Side-chain changes in a nanobody modelled against an RteC domain-containing protein

The target, an RteC domain-containing protein, had the sequence: MSKAIQMIDCAINFVKAENESNSHNKKNKKYSKYQWTADISNLVELAYAILESDCVNNGDAEIMAFVEFLGEMFNIKIGRCSDFYYKMRTKSGSRTAFLQKLIKALEARMDRDDEKRSN

The starting nanobody had the sequence: QVQLVESGGGLAKPGGSLRLSCVATGTTVSSRDSGWYRQAPGKDRELVAEITGDGELDYADSVKGRFTISRDDAKNAVYLQMSDLKSEDTAVYYCNIDASEREGGRIYAYIYWGQGTRVTVSS

Computed backbone of the complex, before any changes:
Amino acid sequence: MSKAIQMIDCAINFVKAENESNSHNKKNKKYSKYQWTADISNLVELAYAILESDCVNNGDAEIMAFVEFLGEMFNIKIGRCSDFYYKMRTKSGSRTAFLQKLIKALEARMDRDDEKRSN
Amino acid sequence: QVQLVESGGGLAKPGGSLRLSCVATGTTVSSRDSGWYRQAPGKDRELVAEITGDGELDYADSVKGRFTISRDDAKNAVYLQMSDLKSEDTAVYYCNIDASEREGGRIYAYIYWGQGTRVTVSS
Repeated sequence: MSKAIQMIDCAINFVKAENESNSHNKKNKKYSKYQWTADISNLVELAYAILESDCVNNGDAEIMAFVEFLGEMFNIKIGRCSDFYYKMRTKSGSRTAFLQKLIKALEARMDRDDEKRSN
Repeated sequence: QVQLVESGGGLAKPGGSLRLSCVATGTTVSSRDSGWYRQAPGKDRELVAEITGDGELDYADSVKGRFTISRDDAKNAVYLQMSDLKSEDTAVYYCNIDASEREGGRIYAYIYWGQGTRVTVSS
């Protein structure tokens, strides 16, 4: 029996219990104005990359807590982030496609800004 | 309640073929990443094949040219056609689906896994 199956069942039960509790508190629930609309795996890729750079808490931040923190900033509850990381790590192609997309997007913006100035 | 049920495993001889099926209930496979992983005794689970929501394919090098993943939205199923089977393909095969569900103002994201189907390739 796969541990992933057991974790999925636990996450489902947790969500059900949280929803029952949250129905009493829905009037007071605050949601971020920033909603993640890309693939969830992209957020997980970003979180792991940030922590591996040691730029948070001098490298002492814990990945599951950090992913939970980032998820709350974007109105996302990520069940078991290790499953998302595991699938990302086992890809035969690029395992960091989102980070590369971010680099290209930012460089393109800088190029547009440079071109606008020359016109 | 989400369930993924794999079927189609069994015994095969080297060079043979099997077709694995993964039927989802409680969620849809349409526009979601799906895949097949396998785990041989005493080894870590490894990627076999993945099909993204957009239809892009990814295969482990060890199965390229021999295995084909596909998705049938109408039947809510993911398939793995295995050909030219080898003894090293012996493993329990698991399907998975990446899913997200909106509830209120929050998105809950999970990866669902099936319980597995055994494939044995013996000479």

Residues are numbered sequentially along each chain, not by an antibody scheme. All structures, and every gain, loss or lack of effect, were computed rather than measured.

In the starting model, the binder's CDR3 paired backbone to backbone with a target strand at K77 and G79. CDR3 and framework residues covered the target helix bearing D83, F84, Y86 and K87, while CDR2 met a target loop at S92. Each variant changed two binder residues in the working design, the best design up to that point.

1. The first variant combined D98->E and Y110->R in CDR3, where D98 had formed a salt bridge with target K87 and Y110 had rested on target G79. Predicted binding was improved, and both changes were kept. In a shifted pose, E98 lay against target I40 and F84, binder E50 took over the salt bridge, and R110 stayed on target G79. Glutamate's extra methylene may have helped it reach the hydrophobic patch.

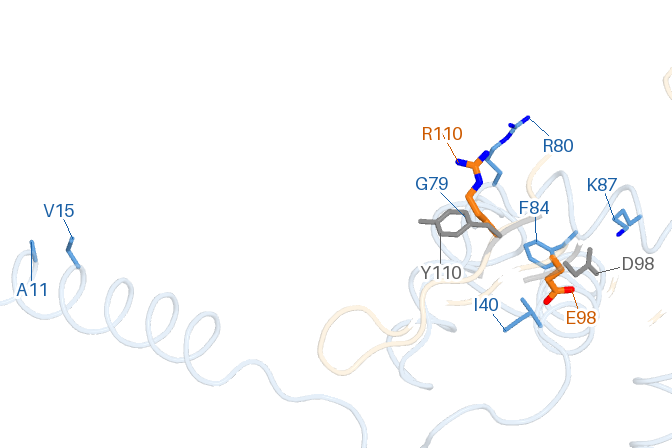
D98->E and Y110->R near target I40, G79, F84 and K87, with old side chains gray, new ones orange and target residues blue. Only one of the repeated predictions is pictured each time, with dashes for its possible hydrogen bonds; the text counts only contacts that most of the models share.

2. E50->N altered the CDR2 residue bridging to target K87, and G105->P a CDR3 glycine that grazed target Y31 and N75. The variant came out ahead in the prediction and became the working design. N50 hydrogen-bonded to target K87, which gained a salt bridge with binder D33, and P105 settled against target Y31. Either the rearranged polar contacts or a stiffer loop could have helped.

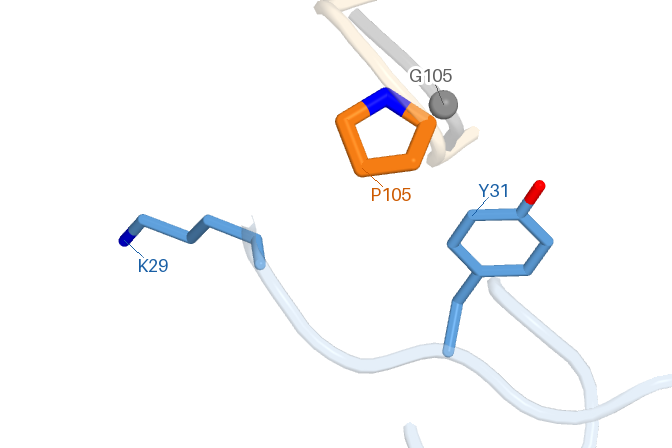
G105->P beside target K29 and Y31.

3. S34->H in CDR1 accompanied D58->E in CDR2. S34 had only brushed target K87, whereas D58 had hydrogen-bonded to the backbone of target S92 and G93. Predicted binding was reduced, and neither change was kept. H34 remained marginal and E58 lost those bonds, suggesting that the longer side chain misplaced its carboxylate.

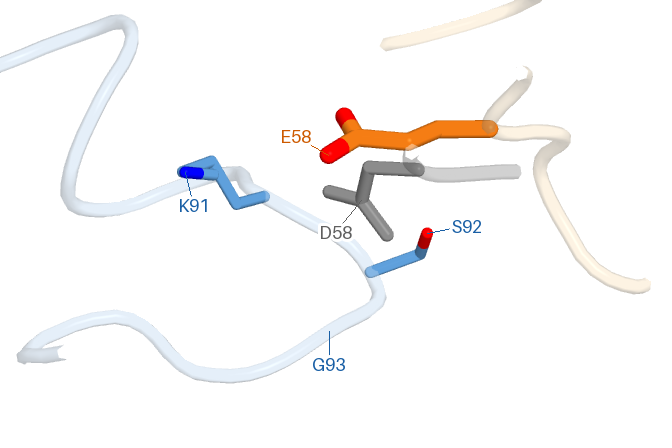
D58->E beside target K91, S92 and G93.

4. Y59->W replaced a CDR2 residue whose backbone bonded to target S92, and R110->F one lying against target G79 and R80. Predicted binding was essentially unchanged, so the working design stood. Both new residues preserved those contacts, implying that position 110 did not require a positive charge.

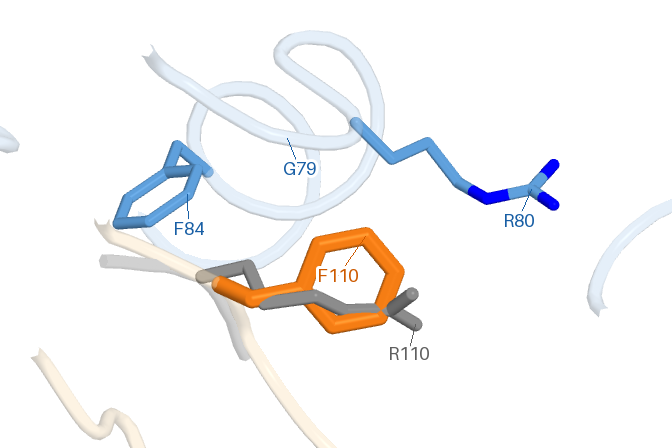
R110->F near target G79, R80 and F84, with the old binder laid onto the new pose.

5. D58->Q was paired with Y108->Q in CDR3. D58 had held the backbone of target S92 and G93, and Y108 had covered target K77 and G79. The variant came out far behind in the prediction and was discarded. Q58 scarcely reached the loop and Q108 retained only target K77. The lost hydrogen bonds probably contributed, although neither change was isolated.

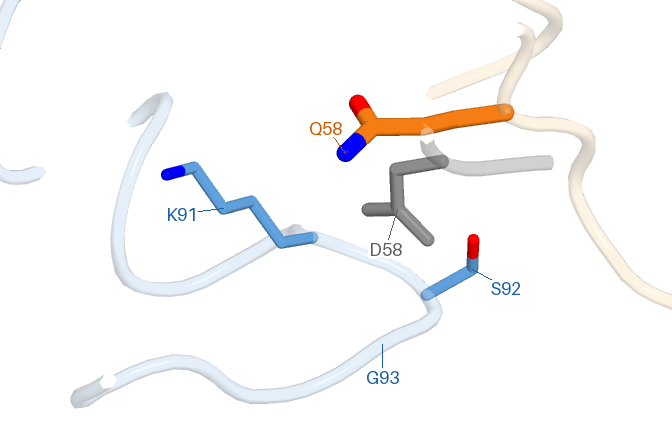
D58->Q beside target K91, S92 and G93.

6. R110->K and I111->L altered CDR3 neighbours, the first touching target G79 and R80, the second target D83, F84 and K87. Predicted binding was greatly reduced, and both were dropped. K110 lost contact with target R80, while L111 kept the same partners. The missing contact, or a poorer fit of leucine's branching against the helix, may have been responsible.

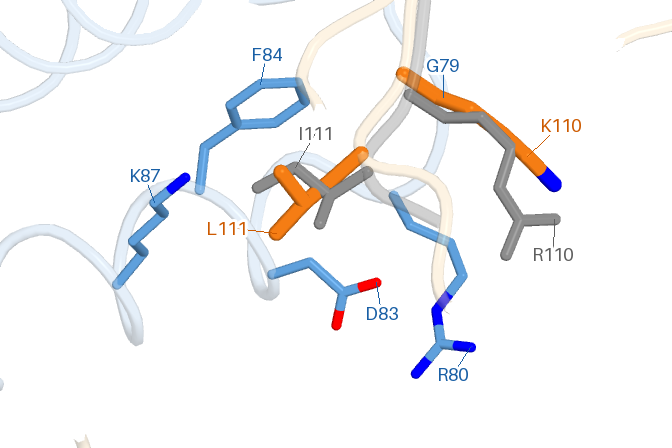
R110->K and I111->L with target G79, R80, D83, F84 and K87.

7. T52->S in CDR2 came with E98->V. T52 had skimmed target D39, while E98 had contacted target D39, I40 and F84 and bonded to the I40 backbone. The variant came out about level in the prediction and was not adopted. S52 had no stable contact, and V98 touched only target F84. Relief of charge repulsion with target D39 may have offset the lost contacts.

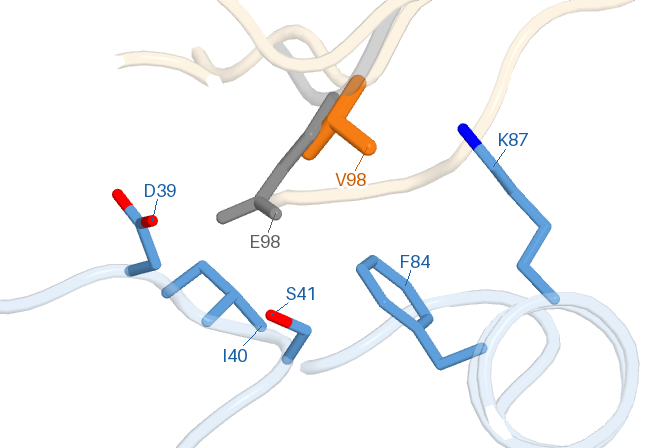
E98->V among target D39, I40, S41 and F84.

8. N50->Q lengthened a hydrogen-bond partner of target K87, and E98->Y put a ring where glutamate had met target D39, I40 and F84. The pair fell far behind in the prediction and was rejected. No reliable pose emerged, so crowding by the larger side chains remained a conjecture.

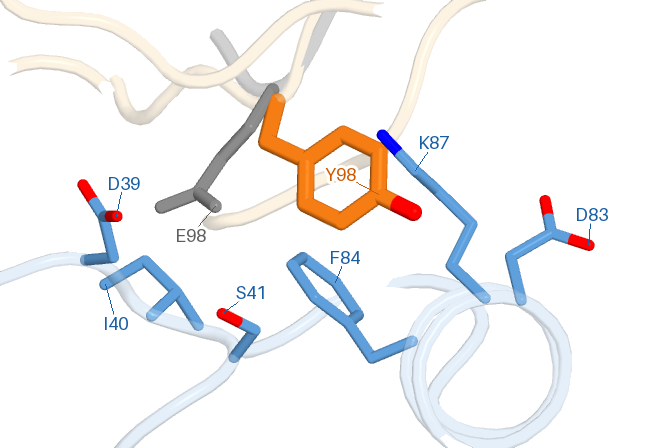
E98->Y near target D39, I40 and F84, with the variant laid onto the earlier design's pose.

9. D54->M changed a CDR2 residue just within reach of target K101, and I111->E the residue seated on target D83, F84 and K87. Predicted binding was sharply reduced, leaving the working design in place. The binder could not be placed with confidence. Plausibly, a carboxylate was ill suited to a position beside an acidic and an aromatic target residue.

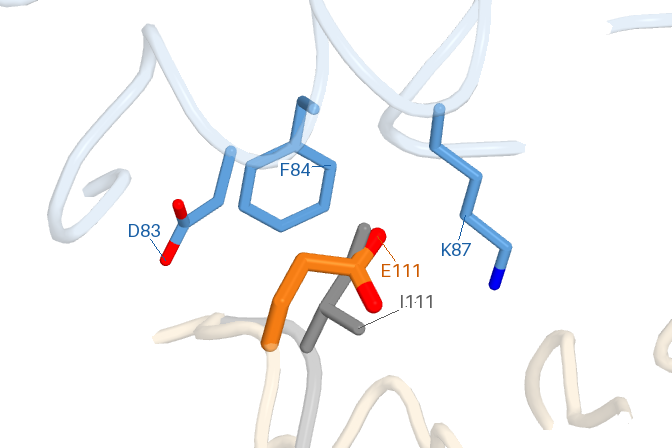
I111->E with target D83, F84 and K87.

10. In CDR3, R106->K was combined with Y108->W. R106 had made glancing contact with target K30, E72 and N75, and Y108 had rested on target K77 and G79. With predicted binding about the same, neither was retained. K106 lay against target Y31 and N75, perhaps compensating for W108 touching only target K77.

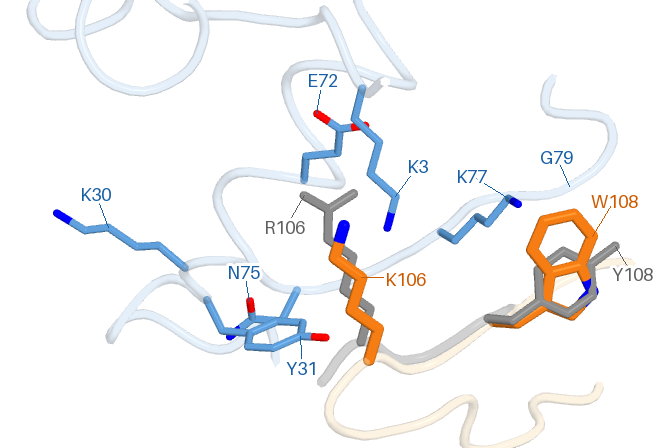
R106->K and Y108->W near target Y31, N75, K77 and G79.

11. The same residues, with the same prior contacts, underwent R106->L and Y108->E. This variant came out ahead in the prediction and became the working design. L106 rested on target N75 and E108 on target K77, while binder W113 gained contact with target K87. A less positive loop may have suited this lysine-rich part of the target, although E108 showed no salt bridge.

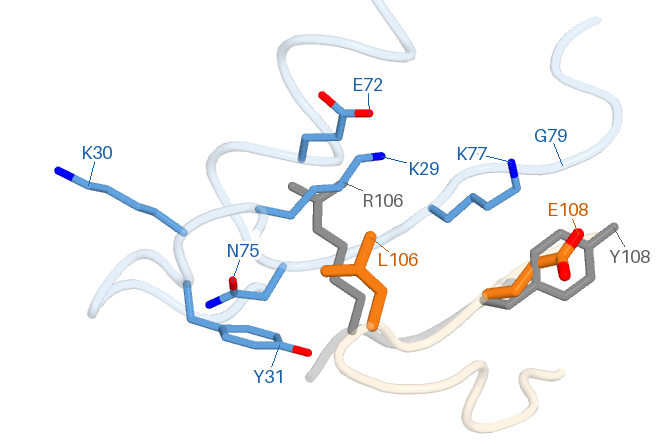
R106->L and Y108->E near target K29, K30, N75 and K77.

12. N50->I replaced the amide bonded to target K87, and I107->V shortened a CDR3 residue whose backbone paired with target K77. Predicted binding was much reduced, and the variant was set aside. There was no dependable pose to explain this, though removing a polar partner from target K87 was a plausible cost.

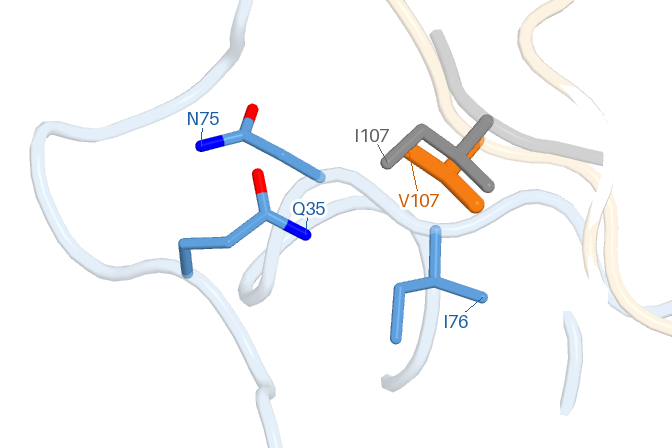
I107->V near target Q35, N75 and I76.

13. D58->E and E108->D exchanged the acids that contacted the target's S92–G93 backbone and K77, respectively. The variant came out behind in the prediction and was not kept. D108 still touched target K77, but E58 again lost the loop hydrogen bonds, strengthening the inference that length mattered there.

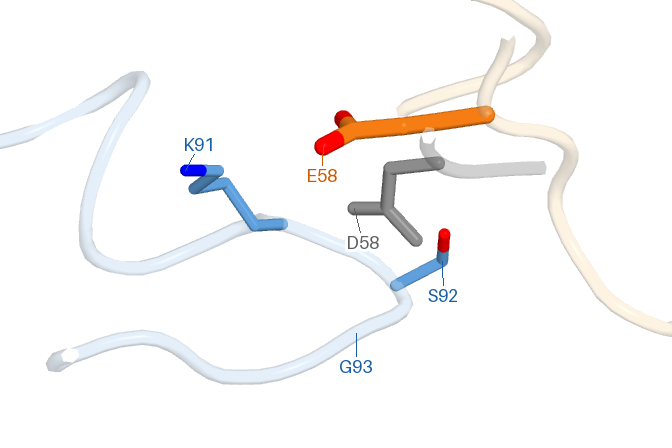
D58->E at the target loop of K91, S92 and G93.

14. P105->V was made alongside I111->T. P105 by then only grazed target Y31, while I111 sat on target D83, F84 and K87. Predicted binding was strongly reduced, and both were discarded. V105 reached target N28, K29 and K30, but target K87 lost its packing with binder T111 and Y37 and its hydrogen bond to binder N50. Disruption around that lysine probably outweighed the new contacts.

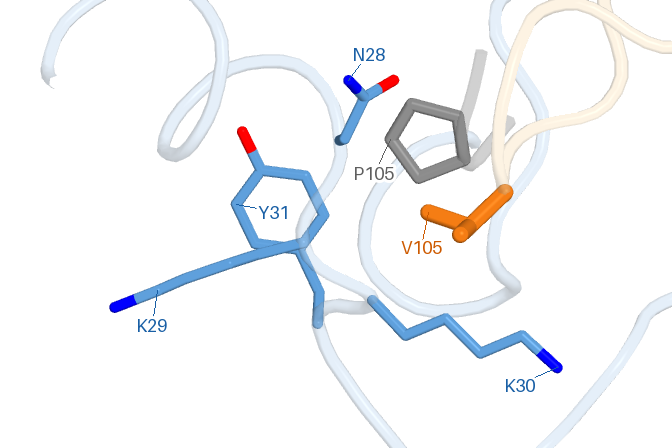
P105->V beside target N28, K29, K30 and Y31.

15. E108->Y and R110->Y restored two starting tyrosines, replacing residues that touched target K77 and target G79 and R80, respectively. The prediction put this variant behind, and the working design stood. The pose shifted, with Y108 still on target K77 and Y110 on target G79 alone. Losing the target R80 contact, and the salt bridge from binder D33 to target K87, may have contributed.

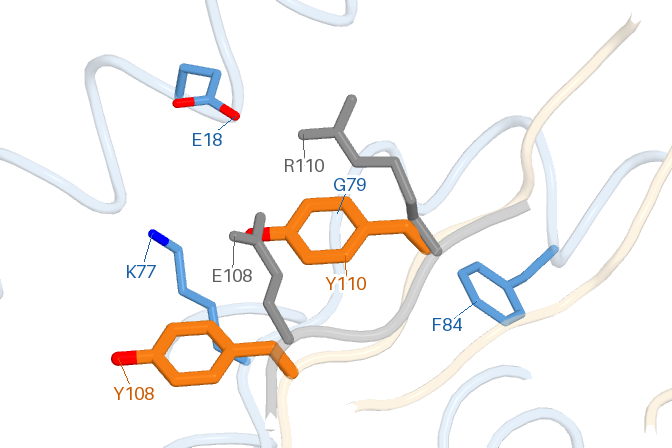
E108->Y and R110->Y near target K77 and G79, with the old binder laid onto the new pose.

16. N50->E and R110->M replaced, respectively, a hydrogen-bond partner of target K87 and the residue lying along target G79 and R80. The variant came out far behind in the prediction and was dropped. E50 formed a salt bridge with target K87 while binder D33 lost its own, and M110 touched only target G79. The new bridge apparently did not make up for the losses.

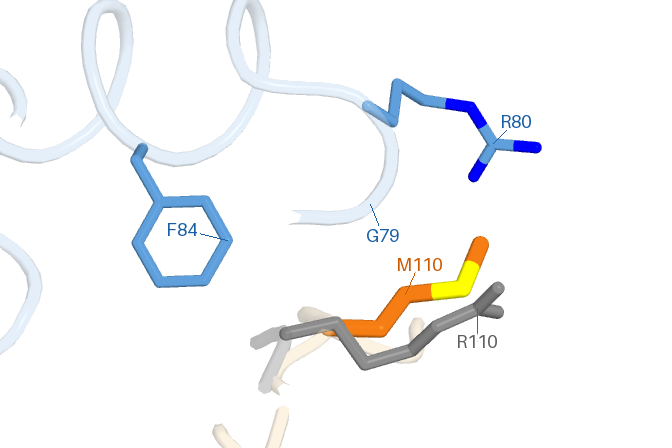
R110->M with target G79, R80 and F84.

The best design was variant 11, which carried E50->N, D98->E, G105->P, R106->L, Y108->E and Y110->R. It had a confidently modelled interface and came out far ahead of the start in the prediction. Its sequence was: QVQLVESGGGLAKPGGSLRLSCVATGTTVSSRDSGWYRQAPGKDRELVANITGDGELDYADSVKGRFTISRDDAKNAVYLQMSDLKSEDTAVYYCNIEASEREGPLIEARIYWGQGTRVTVSS

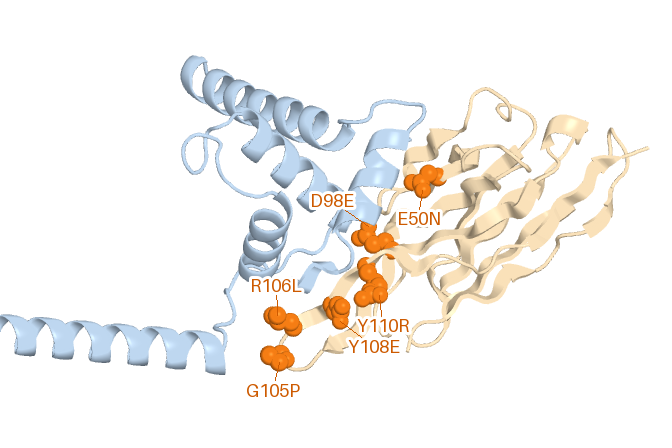
The final complex, with the target pale blue, the binder pale orange and side chains differing from the start as orange spheres.

Overall, the predictions favored a binder that paired the backbone of its residues 107 and 109 with the target strand, set framework Y37 and W113 against the helix, and surrounded target K87 with polar partners at binder D33, N50 and N96. They also favored a short aspartate at 58 for the target's S92–G93 backbone and isoleucine at 111 against target F84. Every variant replacing N50, D58 or I111 fell behind, although paired changes left individual contributions uncertain.

Elsewhere on the binder, position 98 accepted glutamate or valine, both touching target F84, and position 110 fared best with arginine or phenylalanine, both reaching target R80. Proline at 105 belonged to a favored pair, as did leucine at 106 with glutamate at 108. The predictions argued against a longer side chain at 58, a polar or differently branched one at 111, anything tried in place of asparagine at 50 and, more tentatively, a bulky ring at 98.